# Variants of a helical minibinder against a Bacillaceae phosphatase domain protein

The starting design was a helical minibinder of 66 residues, modelled against a phosphotyrosine protein phosphatase I domain-containing protein from Bacillaceae. All structures and binding outcomes below came from computational prediction, and none was measured in an experiment.

Target sequence: MNKTVYFLSSSQQRSLMAEAWAEKLDVSDWSFKSAGWVADGRAEFSVLAMKELCIDISSFPLSRIEMKELGDASVIVAIQDREYDDKIELPSELEEKVIYWNLPNPRKRAATLIEEWVHYQEICDEIAMKVKDLEHLLPQLH

Starting design: SEEKLRRILEDIQRKLRAGEDVSEEEFQVGRNLIKYISKKSPEAMDLAWDIIVEYRYFYIRQRRKQ

Co-folded model of the target and the binder:
């Protein structure tokens, strides 16, 4: 029986990175999925940043949030830039299983394409850290 | 060779764990070398992940000194 961690971010770029990192964890009882609430397509810089580390996310499916799937998830990780992202509104009954990661949105913080690229590289590495920290939490959850 | 590249990455990791200064440039050299190793084995990916995480913690500590 697999428990699911569901990563959410606005256009699913940061959450897709999180899903890809999480799939490399050695946690056999857990499955990982991601979704977004804005259908903006795949960001090239997110693909390139992960590709630098030989992780291919170009074929990962893009998905919109479905409430049945959120209800079935064991953990929800909501990735938001608290200053620049539109806030996700989740039903209050889900809040007990929500973990919030305050992580920058590269497109909303960068003034140039070069800055945006640097932000995607940085967020890729920061998500790697957050996912590794999450690995230590998962065995303690029911 | 892969062995030589692996030793370079392990030296960076050793410095990070010892609290020794690792420059942004040195980290970026190490990060770029990951491309040549990570395709070879899961163990190489584990090393790459550890270096990224440990550098992020080091970077956070450096920012707090200011």
């Amino acid at each position: 029986m697999n428990k699911t961690v569901y990563f959410l971010s606005s256009s699913q770029q940061r959450s897709l990175m999180a899903e890809a990192w999480a799939e490399k964890l050695d946690v056999s009882d857990w499955s990982f999925k991601s979704a977004g609430w804005v259908a903006d397509g795949r960001a090239e810089f997110s693909v390139l940043a992960m590709k630098e580390l030989c992780i291919d996310i170009s074929s990962f499916p893009l998905s919109r949030i479905e409430m049945k799937e959120l209800g079935d998830a064991s953990v929800i990780v909501a990735i938001q830039d608290r200053e620049y992202d539109d806030k996700i509104e989740l039903p209050s009954e889900l809040e007990e299983k929500v973990i919030y990661w305050n992580l920058p949105n590269p497109r909303k913080r960068a003034a140039t394409l070069i800055e945006e690229w640097v932000h995607y590289q940085e967020i890729c590495d920061e998500i790697a850290m957050k996912v590794k920290d999450l690995e230590h939490l998962l065995p303690q959850l029911h | 060779s892969e062995e030589k590249l692996r030793r370079i990455l392990e030296d960076i990791q050793r410095k990070l764990r010892a609290g020794e200064d690792v420059s942004e440039e040195e980290f970026q050299v190490g990060r770029n070398l990951i491309k040549y190793i990570s395709k070879k084995s899961p163990e190489a990916m584990d090393l790459a992940w550890d270096i990224i995480v440990e550098y992020r913690y080091f970077y956070i500590r450096q920012r707090r000194k200011q």

The binder's third helix supplied most of the interface. Its W49 lay among target W21, K24, L25, A128, V131 and K132, while its V53, R56, Y57 and I60 gathered around target M129. From the second helix, binder R31 formed salt bridges with target E52 and D125. Binder I34 and I52 both rested on target L53, and binder K39, in the loop between these helices, touched target C54.

Each round introduced one mutation into the parent sequence, meaning the best binder up to that point.

## 1. K35->H

Binder K35, in helix 2, only grazed target E52 and C54. With K35->H in place, the target was predicted to be engaged worse than by the parent sequence, and the mutation was dropped. The variant could not be placed on the target with confidence, and the lysine's faint contacts did little to explain the loss.

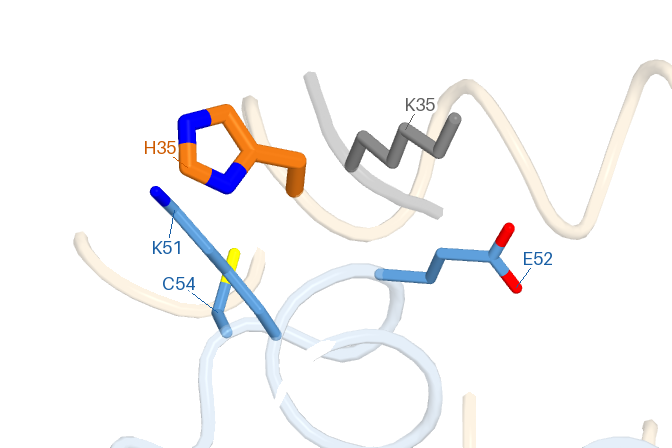
K35->H, with the old side chain in gray, the new one in orange, and target K51, E52 and C54 in blue. The close-ups each come from a single predicted structure, whose polar contacts are dashed; only those that persist from model to model count as bonds in the text.

## 2. R56->Q

Binder R56, in helix 3, lay against target D125 and M129 and formed a salt bridge with target E126. Predicted binding was stronger for R56->Q than for the parent sequence, and the mutation was carried forward. Glutamine kept both packing contacts but gave up the salt bridge. That charge pair was evidently dispensable, and a shorter, neutral side chain may have fitted more easily beside the target's methionine.

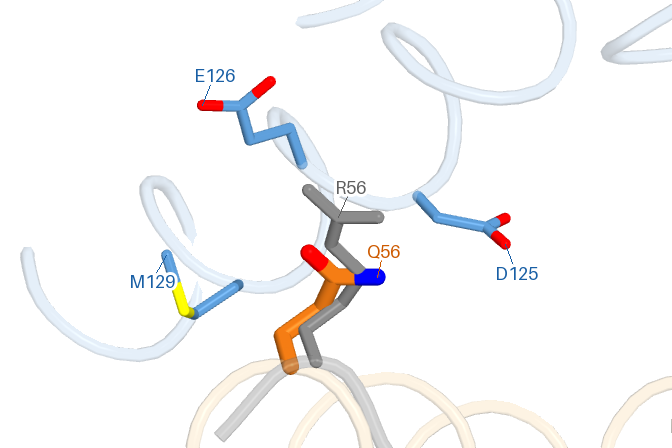
R56->Q beside target D125, E126 and M129.

## 3. I52->K

Binder I52, in helix 3, packed against target L53 and D125. For the binder carrying I52->K, the modelled association was strongly disfavored relative to the parent sequence, which was retained. No reliable pose emerged. Although the target's aspartate offered a possible partner, lysine probably brought a charge into a spot that needed compact, nonpolar packing against the leucine.

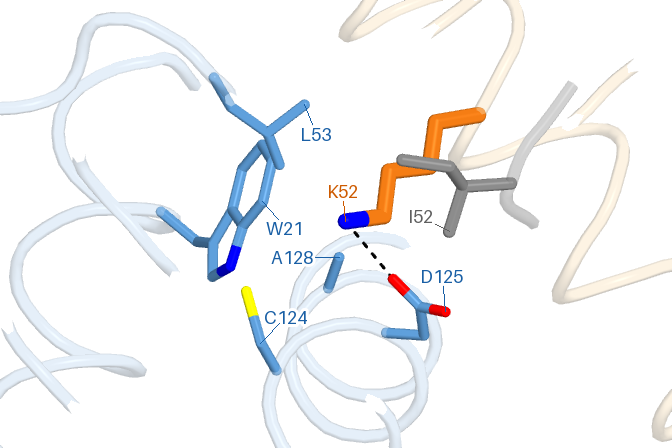
I52->K among target W21, L53, C124, D125 and A128.

## 4. D50->P

Binder D50, in helix 3, made only marginal contact with target K132. Relative to the parent sequence, D50->P greatly weakened the predicted association and was discarded. The variant's placement was uncertain. Proline lacks the backbone NH needed for helical hydrogen bonding, so it likely distorted the main binding helix right beside binder W49.

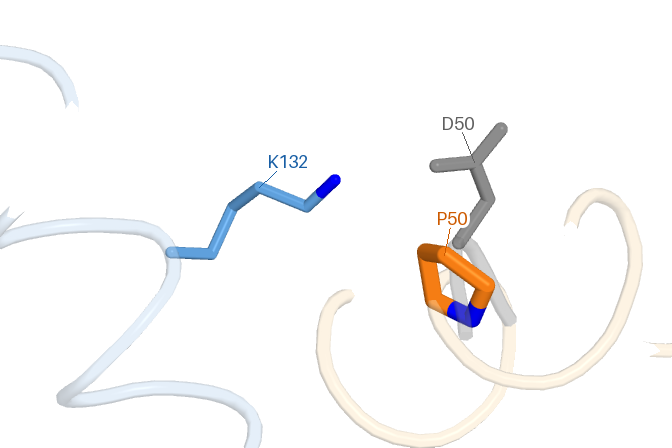
D50->P near target K132, with the variant laid onto the earlier design's pose.

## 5. M45->S

Binder M45, early in helix 3, leaned on target K24. With M45->S in place, the computed engagement of the target was worse than for the parent sequence, so methionine stayed. Serine made a hydrogen bond to the same lysine. A polar bond that must compete with water was probably a poor trade for the packing of a longer, nonpolar side chain.

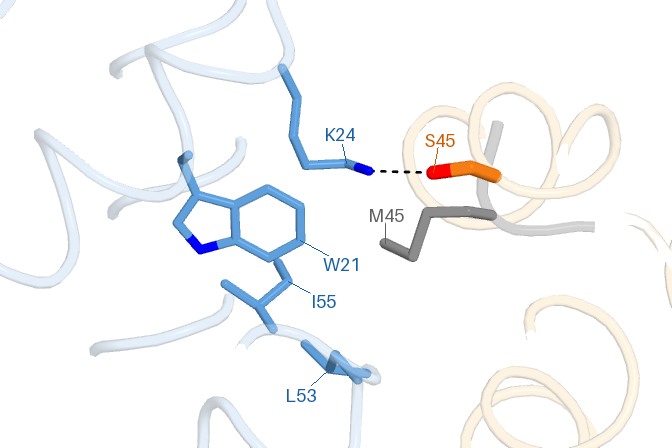
M45->S with target W21, K24, L53 and I55.

## 6. I51->V

Binder I51, in helix 3, had no consistent contact with the target. Against the parent sequence, I51->V gave far stronger predicted binding and was adopted. Valine made no steady contact either, but two interactions appeared elsewhere: a hydrogen bond between the backbones of binder K35 and target E52, and a salt bridge between binder D50 and target K132. The smaller side chain may have let the binder's helices settle into a better arrangement.

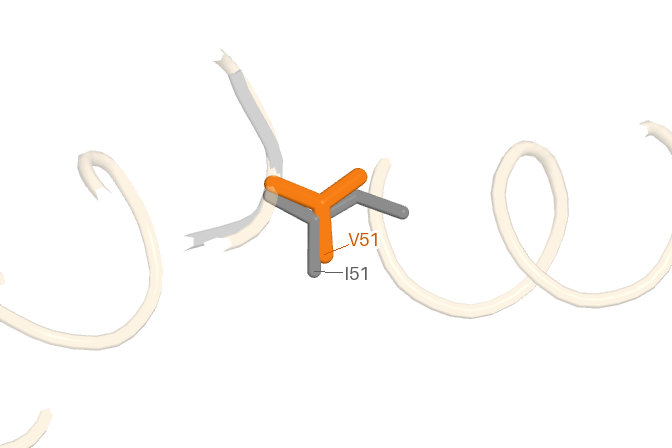
I51->V, with no target residue close enough to be drawn.

## 7. Y57->S

Binder Y57, in helix 3, lay on target M129 and hydrogen-bonded to target D133. For the binder carrying Y57->S, association was predicted to be heavily disfavored relative to the parent sequence, and tyrosine was kept. The modelling gave no trustworthy pose. Serine also has a hydroxyl, but it was presumably too short to reach the aspartate or cover the methionine.

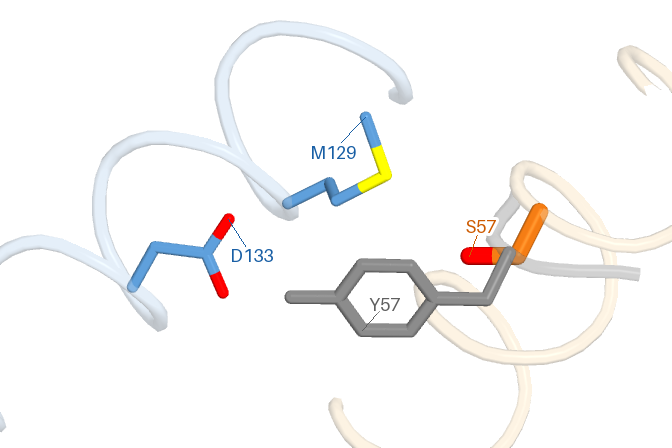
Y57->S beside target M129 and D133.

## 8. K40->L

Binder K40, in the loop before helix 3, made no lasting contact with the target. Relative to the parent sequence, K40->L strengthened the modelled association and was carried forward. Leucine packed against target C54, while binder M45 gained packing on target I55 and binder W49 on target A128. A nonpolar side chain here likely anchored the loop and helped seat the helix that followed.

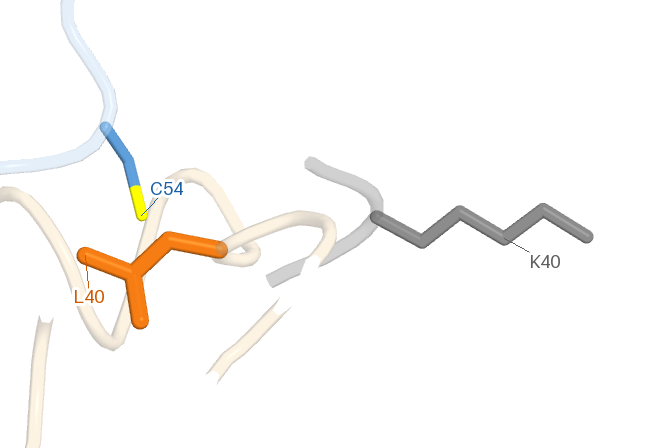
K40->L near target C54, with the old binder laid onto the new pose.

## 9. V29->R

Binder V29, in helix 2, had no regular partner on the target. With V29->R in place, the target was predicted to be engaged about as well as by the parent sequence, which stayed unchanged. Arginine found no partner either, although binder M45 picked up a contact with target C54. The position probably lay too far from the interface for its charge to matter.

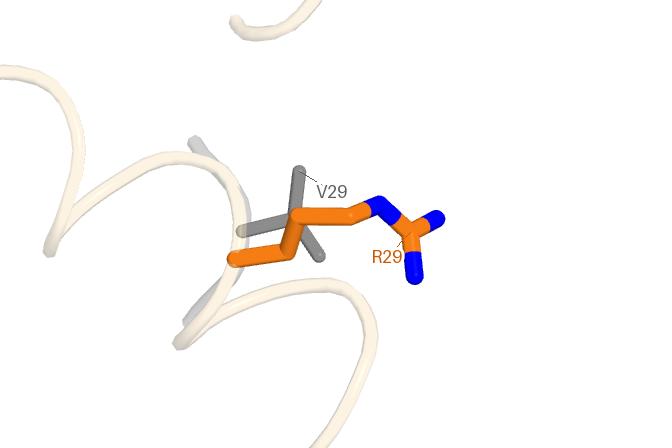
V29->R, with no target residue near enough to appear.

## 10. R31->F

Binder R31, in helix 2, formed salt bridges with target E52 and D125 and packed against target L53 and D125. R31->F was far weaker than the parent sequence in computed binding and was rejected. No dependable binding mode was found. Phenylalanine could offer packing but no charge, which suggested that pairing with the two acids was the arginine's main contribution.

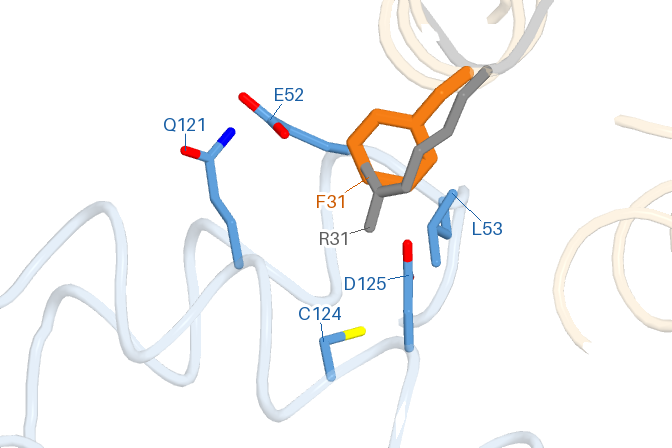
R31->F among target E52, L53, Q121, C124 and D125, with the variant laid onto the earlier design's pose.

## 11. D50->K

By this round, binder D50 in helix 3 held a salt bridge with target K132. For the binder carrying D50->K, the predicted association was on par with the parent sequence, and aspartate remained. Lysine made no steady target contact, so the salt bridge appeared to be worth little. This supported reading round 4 as a backbone problem caused by proline.

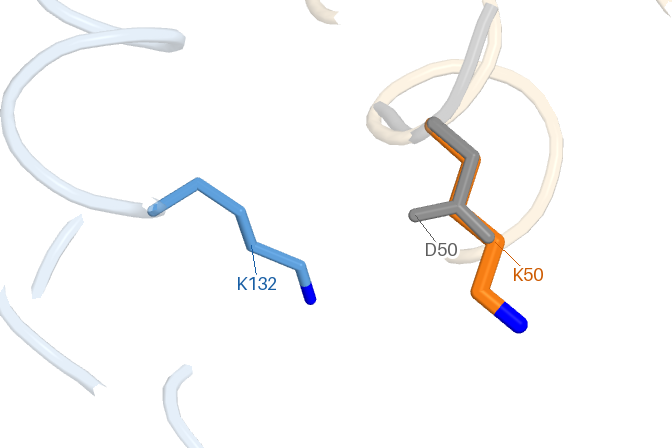
D50->K next to target K132.

## 12. Y57->F

Binder Y57 still packed on target M129 and hydrogen-bonded to target D133, and this mutation removed only its hydroxyl. Relative to the parent sequence, Y57->F sharply weakened the predicted association and was not kept. Phenylalanine lost the hydrogen bond and merely brushed the methionine. Together with round 7, this implied that ring and hydroxyl were both needed, with the bond perhaps holding the ring in place.

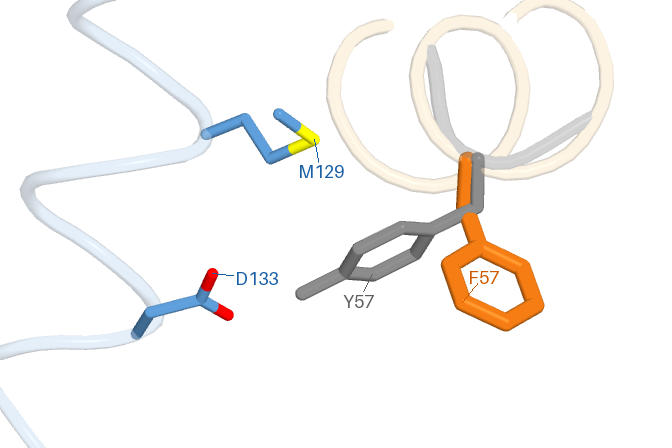
Y57->F beside target M129 and D133.

## 13. W49->Q

Binder W49, in helix 3, nestled among target W21, K24, L25, A128, V131 and K132 and hydrogen-bonded to the backbone of target A128. With W49->Q in place, modelled engagement was far worse than for the parent sequence, so tryptophan stayed. The variant had no well-defined pose. Glutamine can donate a hydrogen bond, but it probably could not fill this largely nonpolar pocket as the indole ring had.

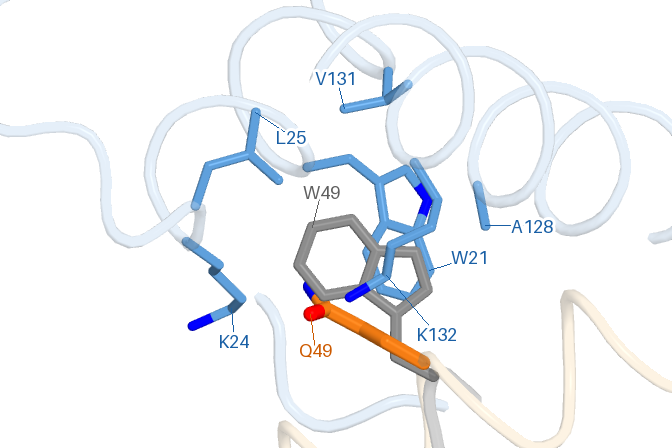
W49->Q among target W21, K24, L25, A128, V131 and K132, with the variant laid onto the earlier design's pose.

## 14. I34->Y

Binder I34, in helix 2, rested on target L53. I34->Y and the parent sequence were roughly equivalent in predicted binding, and the mutation was not carried forward. Tyrosine instead packed on target K51, E52 and C54, and its backbone hydrogen-bonded to that of target E52. Binder L33 gained a similar backbone bond and took over the packing on target L53, while binder K35 lost its backbone bond and packing with target E52. The gains and losses seemed to cancel.

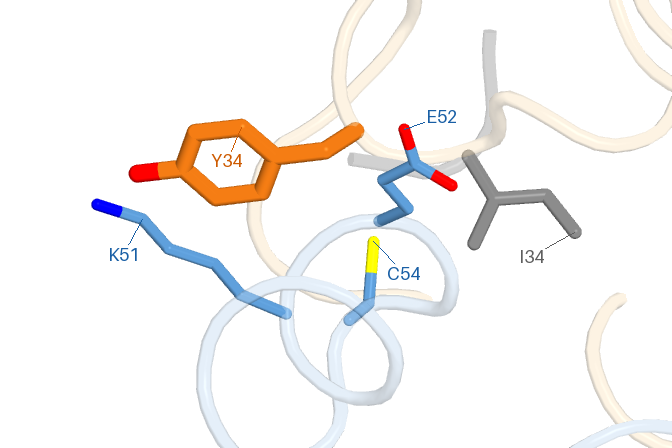
I34->Y near target K51, E52 and C54, with the old binder laid onto the new pose.

## 15. Y59->K

Binder Y59, in helix 3, had no persistent target contact. Relative to the parent sequence, Y59->K strengthened the computed association and was adopted. Lysine also lacked a steady partner, but binder Q56 gained packing against target E126. The contacts explained little beyond that, though added positive charge may have suited this acidic stretch of the target.

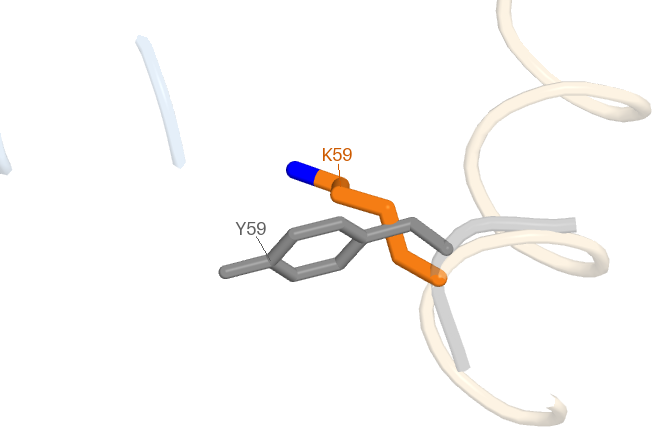
Y59->K, with no target residue close enough to be shown.

## 16. F27->K

Binder F27, in helix 2, only skimmed target D125. For the binder carrying F27->K, the predicted association was strongly disfavored relative to the parent sequence, which was retained. Lysine formed a salt bridge with target D125, and binder I52 gained contact with target W21. However, binder R31 lost its packing on target D125, and binder K35 lost its backbone bond to target E52. The lysine may have competed with the arginine, or removing the ring may have loosened the binder's own packing.

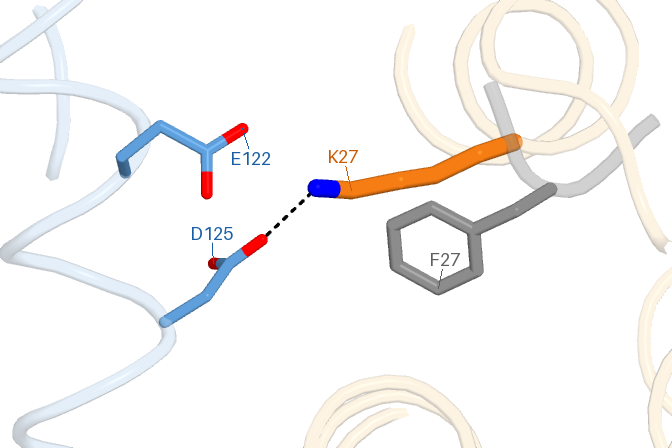
F27->K near target E122 and D125.

## The best design

The best design overall was the round 15 variant, carrying K40->L + I51->V + R56->Q + Y59->K. Its predicted binding was far better than that of the starting design, and its interface was modelled with confidence.

Final design: SEEKLRRILEDIQRKLRAGEDVSEEEFQVGRNLIKYISKLSPEAMDLAWDVIVEYQYFKIRQRRKQ

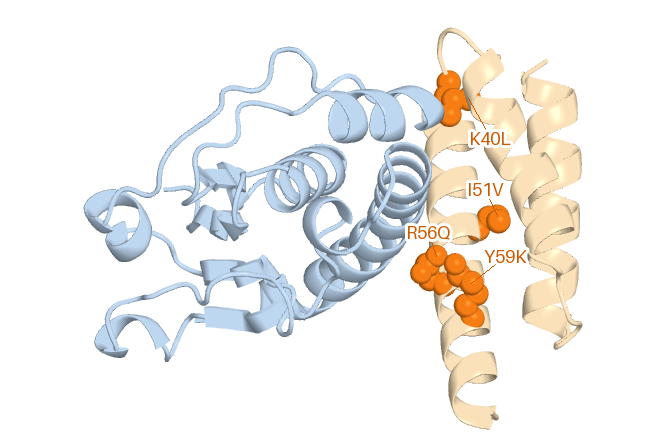
The whole final complex, with the target in pale blue, the binder in pale orange, and side chains that differ from the start as orange spheres.

## What this target wants from a binder

The predictions favored an unbroken third helix carrying three well-matched side chains: tryptophan at binder position 49 for the pocket around target W21, L25 and A128, a nonpolar residue at 52 against target L53, and tyrosine at 57 to reach both target M129 and D133. On helix 2, they favored arginine at 31, pairing with target E52 and D125, and phenylalanine over lysine at 27.

Around that core, the predictions preferred nonpolar packing from binder L40 and M45 onto target C54, I55 and K24, and glutamine over arginine at binder position 56. Binder V51 and K59 were favored without steady target contacts of their own, while binder positions 29, 34 and 50 tolerated arginine, tyrosine and lysine, respectively.

The changes to avoid, by these predictions, were proline within helix 3, lysine at binder position 52, histidine at 35, and loss of the arginine's charge, the tryptophan's ring or the tyrosine's reach to target D133. A new hydrogen bond or salt bridge did not improve predicted binding when it came at the cost of packing, as at binder positions 45 and 27.